# Minibinder design against Cmaq_1209

The target was protein Cmaq_1209 from the TACK group, possibly a single domain of it.

Target sequence: MRAYVITIGNEILKGRTINTNAAHIGRVLTYAGYDVIRMVVVPDEIDEIVWAFRDGLSRADLIVSTGGLGPTFDDKTVEALAKALNLELELNQEAFSMVKSKYDRLGVELTKERIKMAYMPKGAKPLPNPVGTAPGVYIEYAGKRILTLPGVPAEMEAILDEALPQLRVPGRYYYEESVVVRGIMESALAPVVNEVMRLNAGLVYVKSHPKGIEIDKPVVEVEVSASGSSEEEVRGRVKEAIRQLVSRAKSINPQCC

Starting binder: MEILKKKRVEYDGYRVLIALFEYKGRLYFLAYDLDNSDYAAVYEVDEENAKNEDVKAFLEFLR

A model of the two together, with the target as the first chain:
Amino acid sequence: MRAYVITIGNEILKGRTINTNAAHIGRVLTYAGYDVIRMVVVPDEIDEIVWAFRDGLSRADLIVSTGGLGPTFDDKTVEALAKALNLELELNQEAFSMVKSKYDRLGVELTKERIKMAYMPKGAKPLPNPVGTAPGVYIEYAGKRILTLPGVPAEMEAILDEALPQLRVPGRYYYEESVVVRGIMESALAPVVNEVMRLNAGLVYVKSHPKGIEIDKPVVEVEVSASGSSEEEVRGRVKEAIRQLVSRAKSINPQCC
Amino acid sequence: MEILKKKRVEYDGYRVLIALFEYKGRLYFLAYDLDNSDYAAVYEVDEENAKNEDVKAFLEFLR
Repeated sequence: MRAYVITIGNEILKGRTINTNAAHIGRVLTYAGYDVIRMVVVPDEIDEIVWAFRDGLSRADLIVSTGGLGPTFDDKTVEALAKALNLELELNQEAFSMVKSKYDRLGVELTKERIKMAYMPKGAKPLPNPVGTAPGVYIEYAGKRILTLPGVPAEMEAILDEALPQLRVPGRYYYEESVVVRGIMESALAPVVNEVMRLNAGLVYVKSHPKGIEIDKPVVEVEVSASGSSEEEVRGRVKEAIRQLVSRAKSINPQCC
Repeated sequence: MEILKKKRVEYDGYRVLIALFEYKGRLYFLAYDLDNSDYAAVYEVDEENAKNEDVKAFLEFLR
């Protein structure tokens, strides 16, 4: 199962805003059993957003976007999605009820701009936004799933968290654990990393991340991860690989870890 | 969503509804422009967002 992540925002492209949403989505989907094959950033322009959705549909099984769902004229994601799918954009009654209910509870007037957030491609299902007003959009197309999320991190995270149970890939598990190794240079750890991968028949991925020097000693974080069809087996495989790594690292420096 | 406090204020020339609410044991703060749909912000109330000057001002208004 492949996933494709789209970030929509001029502020991201200009470097004004760090793209923390894409990183969060990527990590959540990886733990949900997806292979996140691509992340793209596009401007707030219809044709660019359409291109991104169509590229995602040509490459992946799940397409997740963040941004462009607000009430303003510059919020173009839902319109672009409808265009990308050749579907009619229409008032979604369930989404309207969500938006109206939220503004009624806040005591805020429901304006035409705010009603815009209830327009969705025909056949779409709204995703409730528990912390804001803009619903997400869920739609199935050609056996593929598309999820659009707001750009505000708190809203995006809350909607994605609520949607996660239906997104999980059955029988696909991922586990990752890190160990900090002190007093061994990354170059001296490389043979250990390679040996641990060989000992596990390439069923674990081992990557070292140098973290600089503390108290005149190198610090390396070693990431160990695996995927598989059994959660217990994947977790056990990672933990065994960590034991093998630590044992070998200690033969170089007994105080490393 | 449980709204804990809400107030209408004037901030930086705008009429704003500010609200503090809870969802799944976490606190959120939102600010809505009452006259212009373009101004809407939602923050989780945490250590990092508590340093934001607008968030500080809004939380002070709710005192």

Nothing was measured in the lab: every structure and outcome here is a computed prediction.

Step 1. With E44W, predicted affinity increased. On the binder's fourth strand, Glu44 had only grazed target Ala154, whereas tryptophan lay against Pro153, Ala154 and Glu157. The broad ring probably covered this helical patch better, and it removed a negative charge near an acidic residue. The variant became the parent, the best design so far.

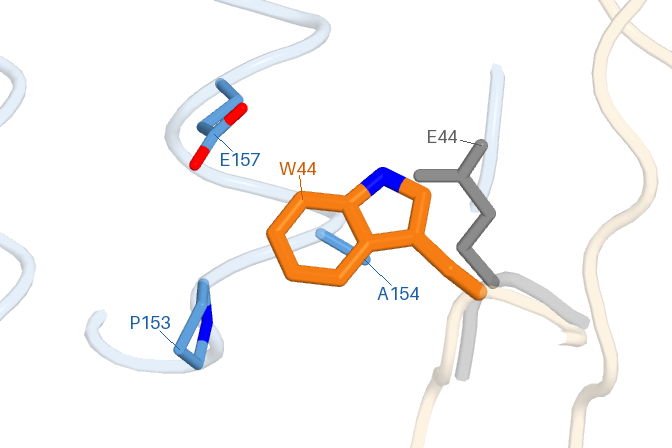
E44W beside target Pro153, Ala154 and Glu157, with the old side chain gray, the new one orange and target residues blue. Throughout, dashed lines are the polar contacts of just the one model drawn; the text counts only contacts that most of the models share.

Step 2. E2K, L17M, F21L and E22K together were favored by the calculation and carried forward. On the second strand, Met17 kept leucine's contact with target Val108 but lost Leu106, while Leu21 replaced phenylalanine against target Val131. Positions 2 and 22 had no lasting target contact before or after. No single substitution could be credited.

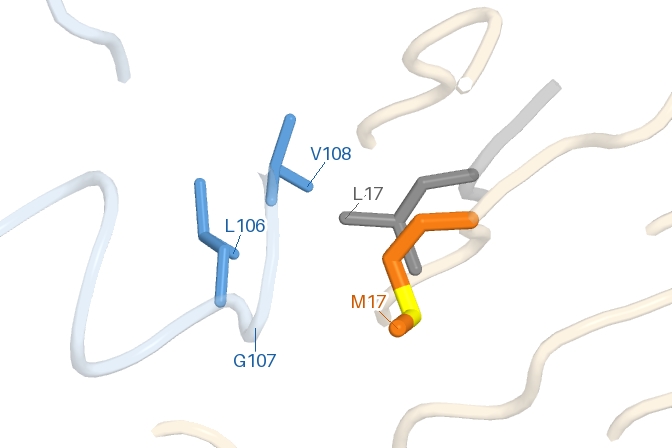
L17M with target Leu106, Gly107 and Val108.

Step 3. L21K with K24M was much less likely to bind, by the model, and was dropped. No reliable pose emerged. In the parent, Leu21 rested on target Val131, and loop residue Lys24 formed salt bridges with target Asp161 and Glu162. Putting charge on a nonpolar contact or removing it from an ionic one could each have been costly.

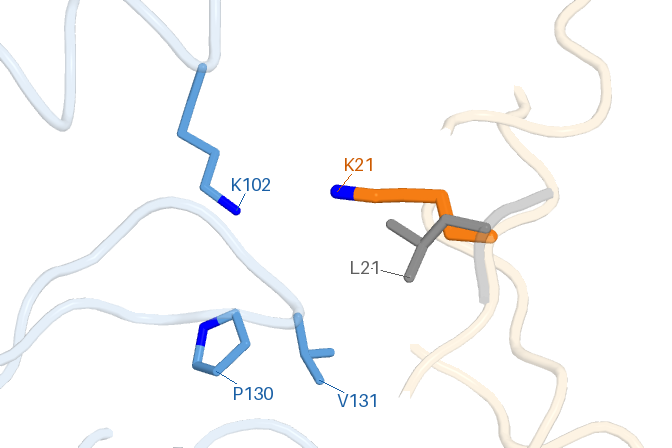
L21K with target Lys102, Pro130 and Val131.

Step 4. Computed binding went up with L27K and L30S, and both were kept. On the third strand, position 27 stayed clear of the target, and Ser30 only brushed target Leu106, where leucine had packed. Binder Met17 regained its contact with Leu106, perhaps compensating, but the contacts did not explain the improvement.

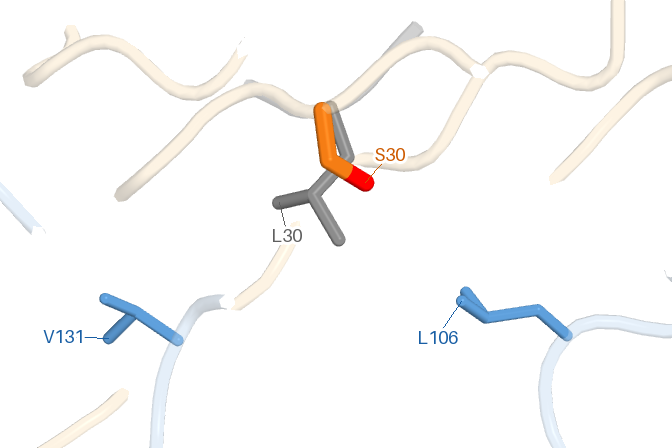
L30S with target Leu106 and Val131.

Step 5. R8K, I18A, F29L and A40F were expected to help, and entered the parent. Phe40 reached target Val152, which alanine had not, and binder Tyr32 gained a hydrogen bond to the target's Thr133 backbone. Lys8 gave up arginine's hydrogen bond to the target's Gly107 backbone, while positions 18 and 29 stayed off the interface. The added nonpolar contact may have contributed, though it was not tested alone.

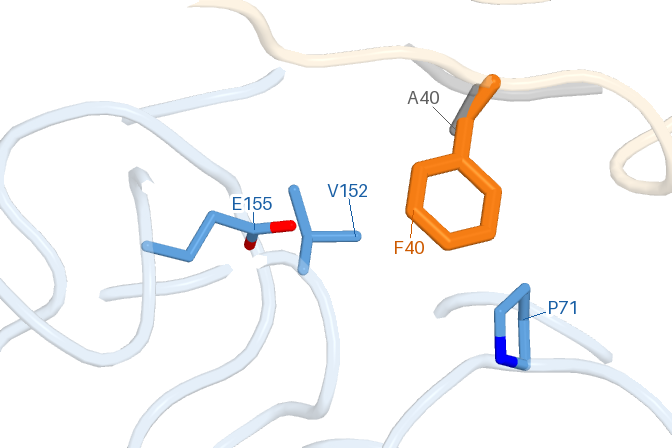
A40F with target Pro71, Val152 and Glu155.

Step 6. M1I, K6F, D33E and W44R sharply decreased predicted affinity and were discarded. Ile1 kept target Pro130 but lost methionine's contacts with Lys102 and Arg105. Phe6 still touched target Leu106 but lacked lysine's hydrogen bond to the Arg105 backbone. Glu33 preserved a backbone bond to target Arg114, and Arg44 traded tryptophan's packing for a salt bridge with target Glu157. Any of these losses could have mattered.

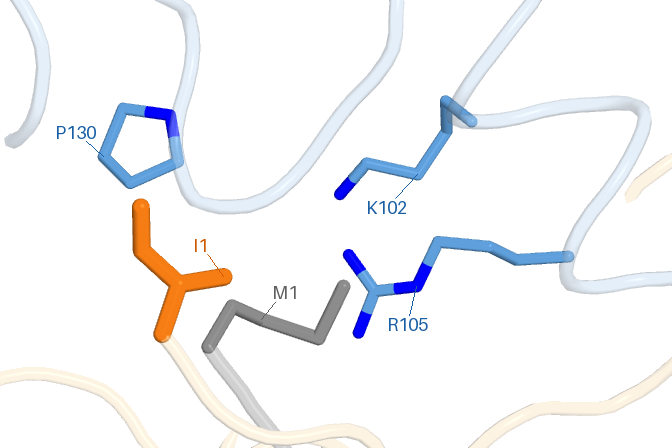
M1I with target Lys102, Arg105 and Pro130.

Step 7. The calculation strongly disfavored M1I, K2R, M17L and Y32G, so the parent stood. Tyr32, on the third strand, had packed against target Tyr103, Leu106, Val108 and Thr133, and glycine held none of them. Losing that ring was a plausible main cause, especially as glycine also tends to weaken strands. Ile1 again lost target Lys102, Arg2 remained marginal, and Leu17 added a contact with target Leu106.

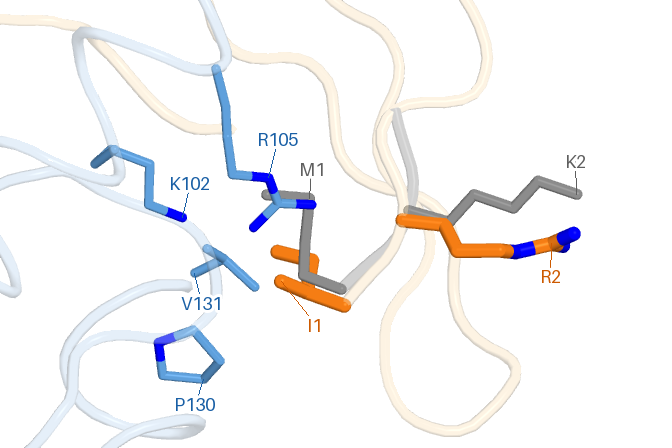
M1I and K2R with target Lys102, Arg105, Pro130 and Val131.

Step 8. I3F, K24F, V42A and Y43F were expected to hurt badly and were rejected. The model could not place this binder with confidence. In the parent, Ile3 met target Arg105, Val42 met target Val131 and Glu155, and Tyr43 hardly reached the target. As in step 3, Lys24 had lost its charge, which suggested that its salt bridges mattered without proving it.

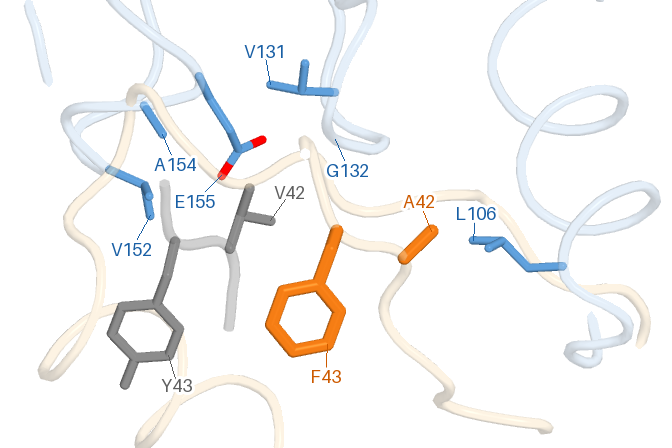
V42A and Y43F laid onto the parent's pose, with target Leu106, Val131, Gly132, Val152, Ala154 and Glu155.

Step 9. Computed binding went down with L34M and S37D, and neither was kept. In this binder loop, Ser37 had lain against target Pro71 and Arg114. Aspartate instead sat close to target Glu113, where the like charges probably repelled. Position 34 made only glancing contact as either leucine or methionine.

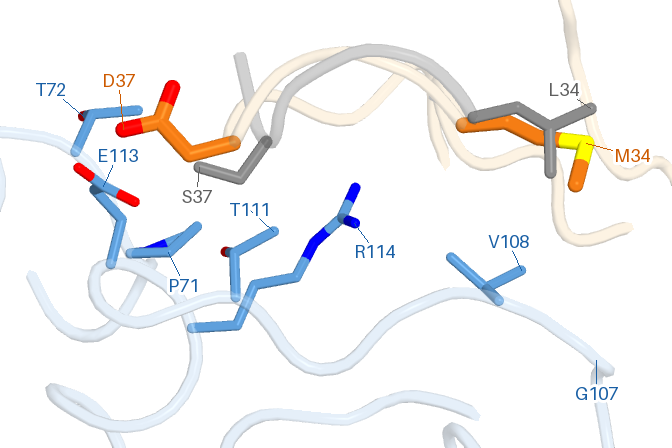
S37D and L34M with target Pro71, Thr72, Gly107, Val108, Thr111, Glu113 and Arg114.

Step 10. K2G with Y28W was far less likely to bind, by the model, and was set aside. Tyr28 had spanned target Val131 and Ala154, but tryptophan kept only Val131, and binder Leu21 lost its own contact there. The larger ring may have crowded the site. Glycine may also have loosened the N-terminus, since Met1 lost its backbone bond to target Arg105.

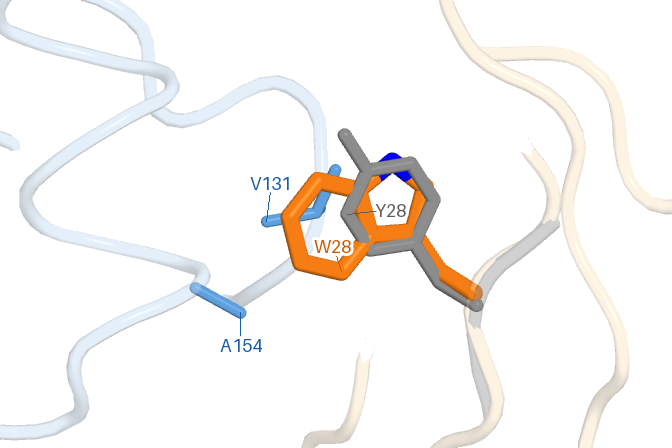
Y28W with target Val131 and Ala154.

Step 11. A41G and Y43F raised predicted affinity and gave the next parent. Both lay on the fourth strand, where position 41 made no lasting contact and either ring at 43 only skimmed target Ala154. Elsewhere, binder Ser37 gained hydrogen bonds to target Thr111 and Glu113, so the benefit may have been indirect. It came despite the loss of both contacts gained in step 5.

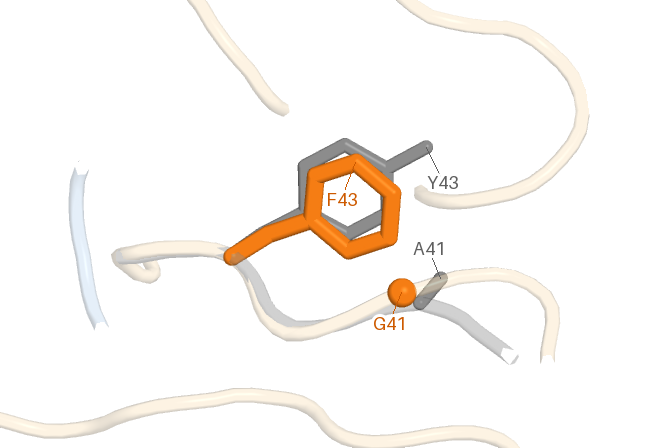
Y43F and A41G, with no target residue close enough to be drawn.

Step 12. With I3Q and W44K, computed binding fell steeply, and the parent was retained. Gln3 still lay against target Arg105, though binder Met1 lost its backbone bond there. Lys44, like arginine in step 6, paired with target Glu157 but gave up Pro153 and Ala154. Alongside step 1, this suggested that the patch rewarded broad packing more than charge pairing.

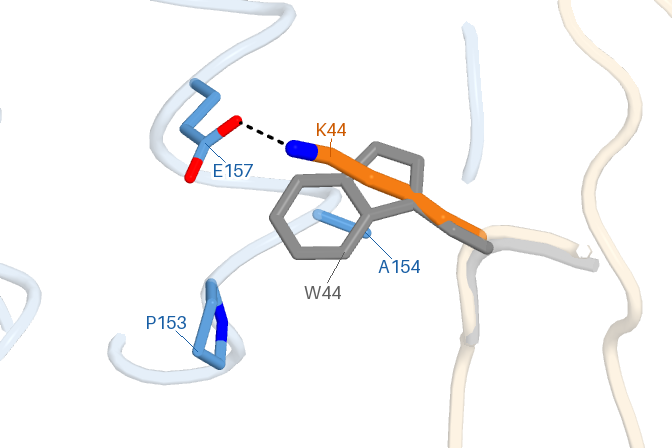
W44K with target Pro153, Ala154 and Glu157.

Step 13. Y23R alone was strongly disfavored by the calculation and was not adopted. Tyr23, on the second strand, had packed on target Pro130, Val131 and Glu162 and hydrogen-bonded to Glu162. Arginine reached the same residues, added Ala158 and formed salt bridges with Asp161 and Glu162, so the contacts alone did not explain the drop. A rigid ring may have suited the partly nonpolar site better than a flexible cation beside binder Lys24.

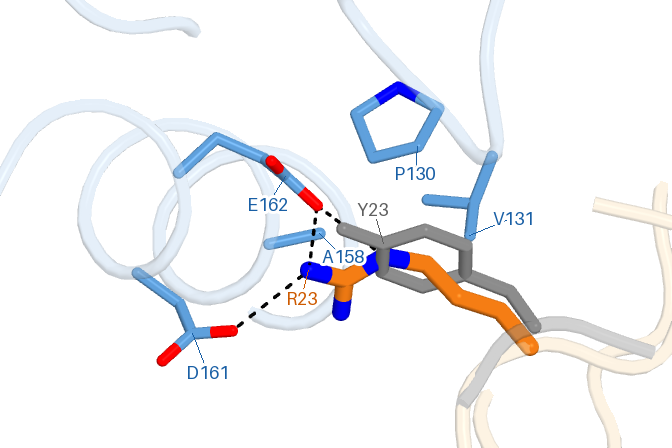
Y23R with target Pro130, Val131, Ala158, Asp161 and Glu162.

Step 14. Predicted affinity decreased greatly with I3E and Y39M, which were also dropped. Despite its opposite charge, Glu3 made no lasting contact with target Arg105, where isoleucine had packed, and binder Met1 lost its hold on the target. Met39 lacked the hydroxyl that had let tyrosine hydrogen-bond to target Glu155. Either substitution could have been responsible.

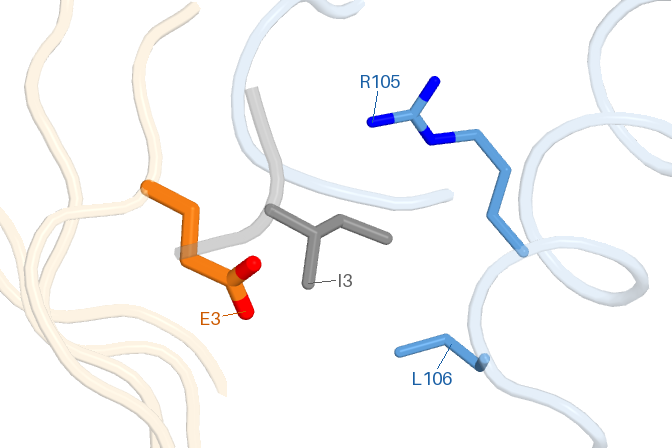
I3E with target Arg105 and Leu106.

Step 15. M17L alone was expected to hurt, so methionine stayed. Both side chains packed against target Leu106 and Val108, although binder Ser37 lost a backbone bond to target Arg114 in the variant. Unbranched methionine may have fitted more easily, which would suggest that L17M contributed in step 2.

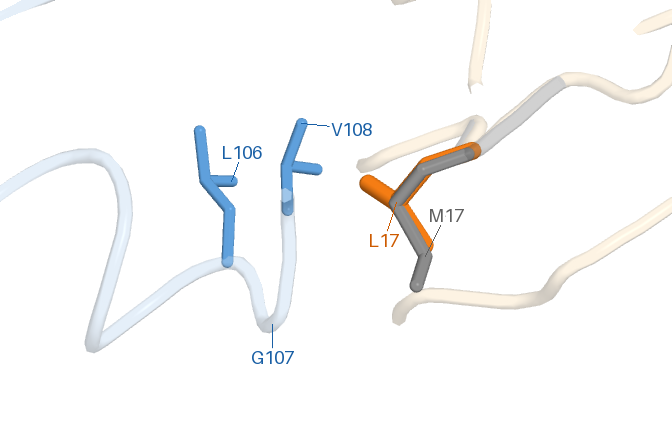
M17L with target Leu106, Gly107 and Val108.

The best design overall came from step 11 and combined the substitutions of steps 1, 2, 4, 5 and 11. Its interface was confidently modelled, and its predicted binding was far better than that of the starting binder.

Final binder: MKILKKKKVEYDGYRVMAALLKYKGRKYLSAYDLDNSDYFGVFWVDEENAKNEDVKAFLEFLR

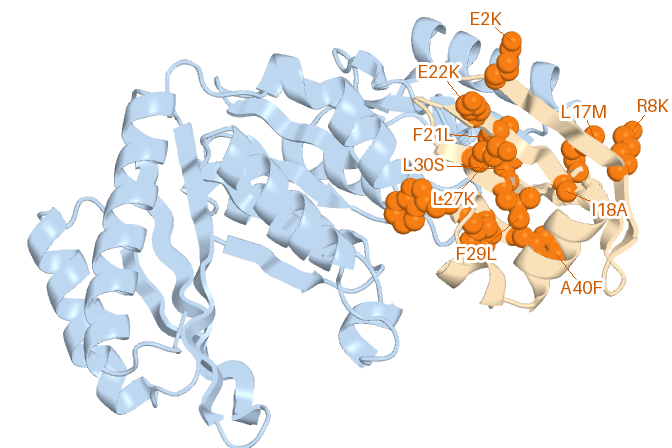
The final complex, with the target pale blue, the binder pale orange and side chains that differ from the start shown as orange spheres.

The predictions favored a binder that covered the target's nonpolar patches with well-fitted side chains. Single substitutions gave the clearest evidence: tryptophan at 44 over target Pro153 and Ala154, tyrosine at 23 by Pro130 and Val131, and methionine at 17 on Leu106 and Val108. Combined substitutions gave weaker support for Tyr32 against target Tyr103 and Thr133, for Leu21, Tyr28 and Val42 around target Val131, and for Met1 and Ile3 by target Arg105.

Among polar contacts, the favored designs kept Lys24 opposite target Asp161 and Glu162, a small, neutral Ser37 near target Glu113, and Tyr39 by target Glu155. The calculations argued against trading the rings at 23 or 44 for salt bridges. Less certainly, they also disfavored removing the charge at 24, enlarging the ring at 28, deleting the ring at 32 or placing an acid at 37.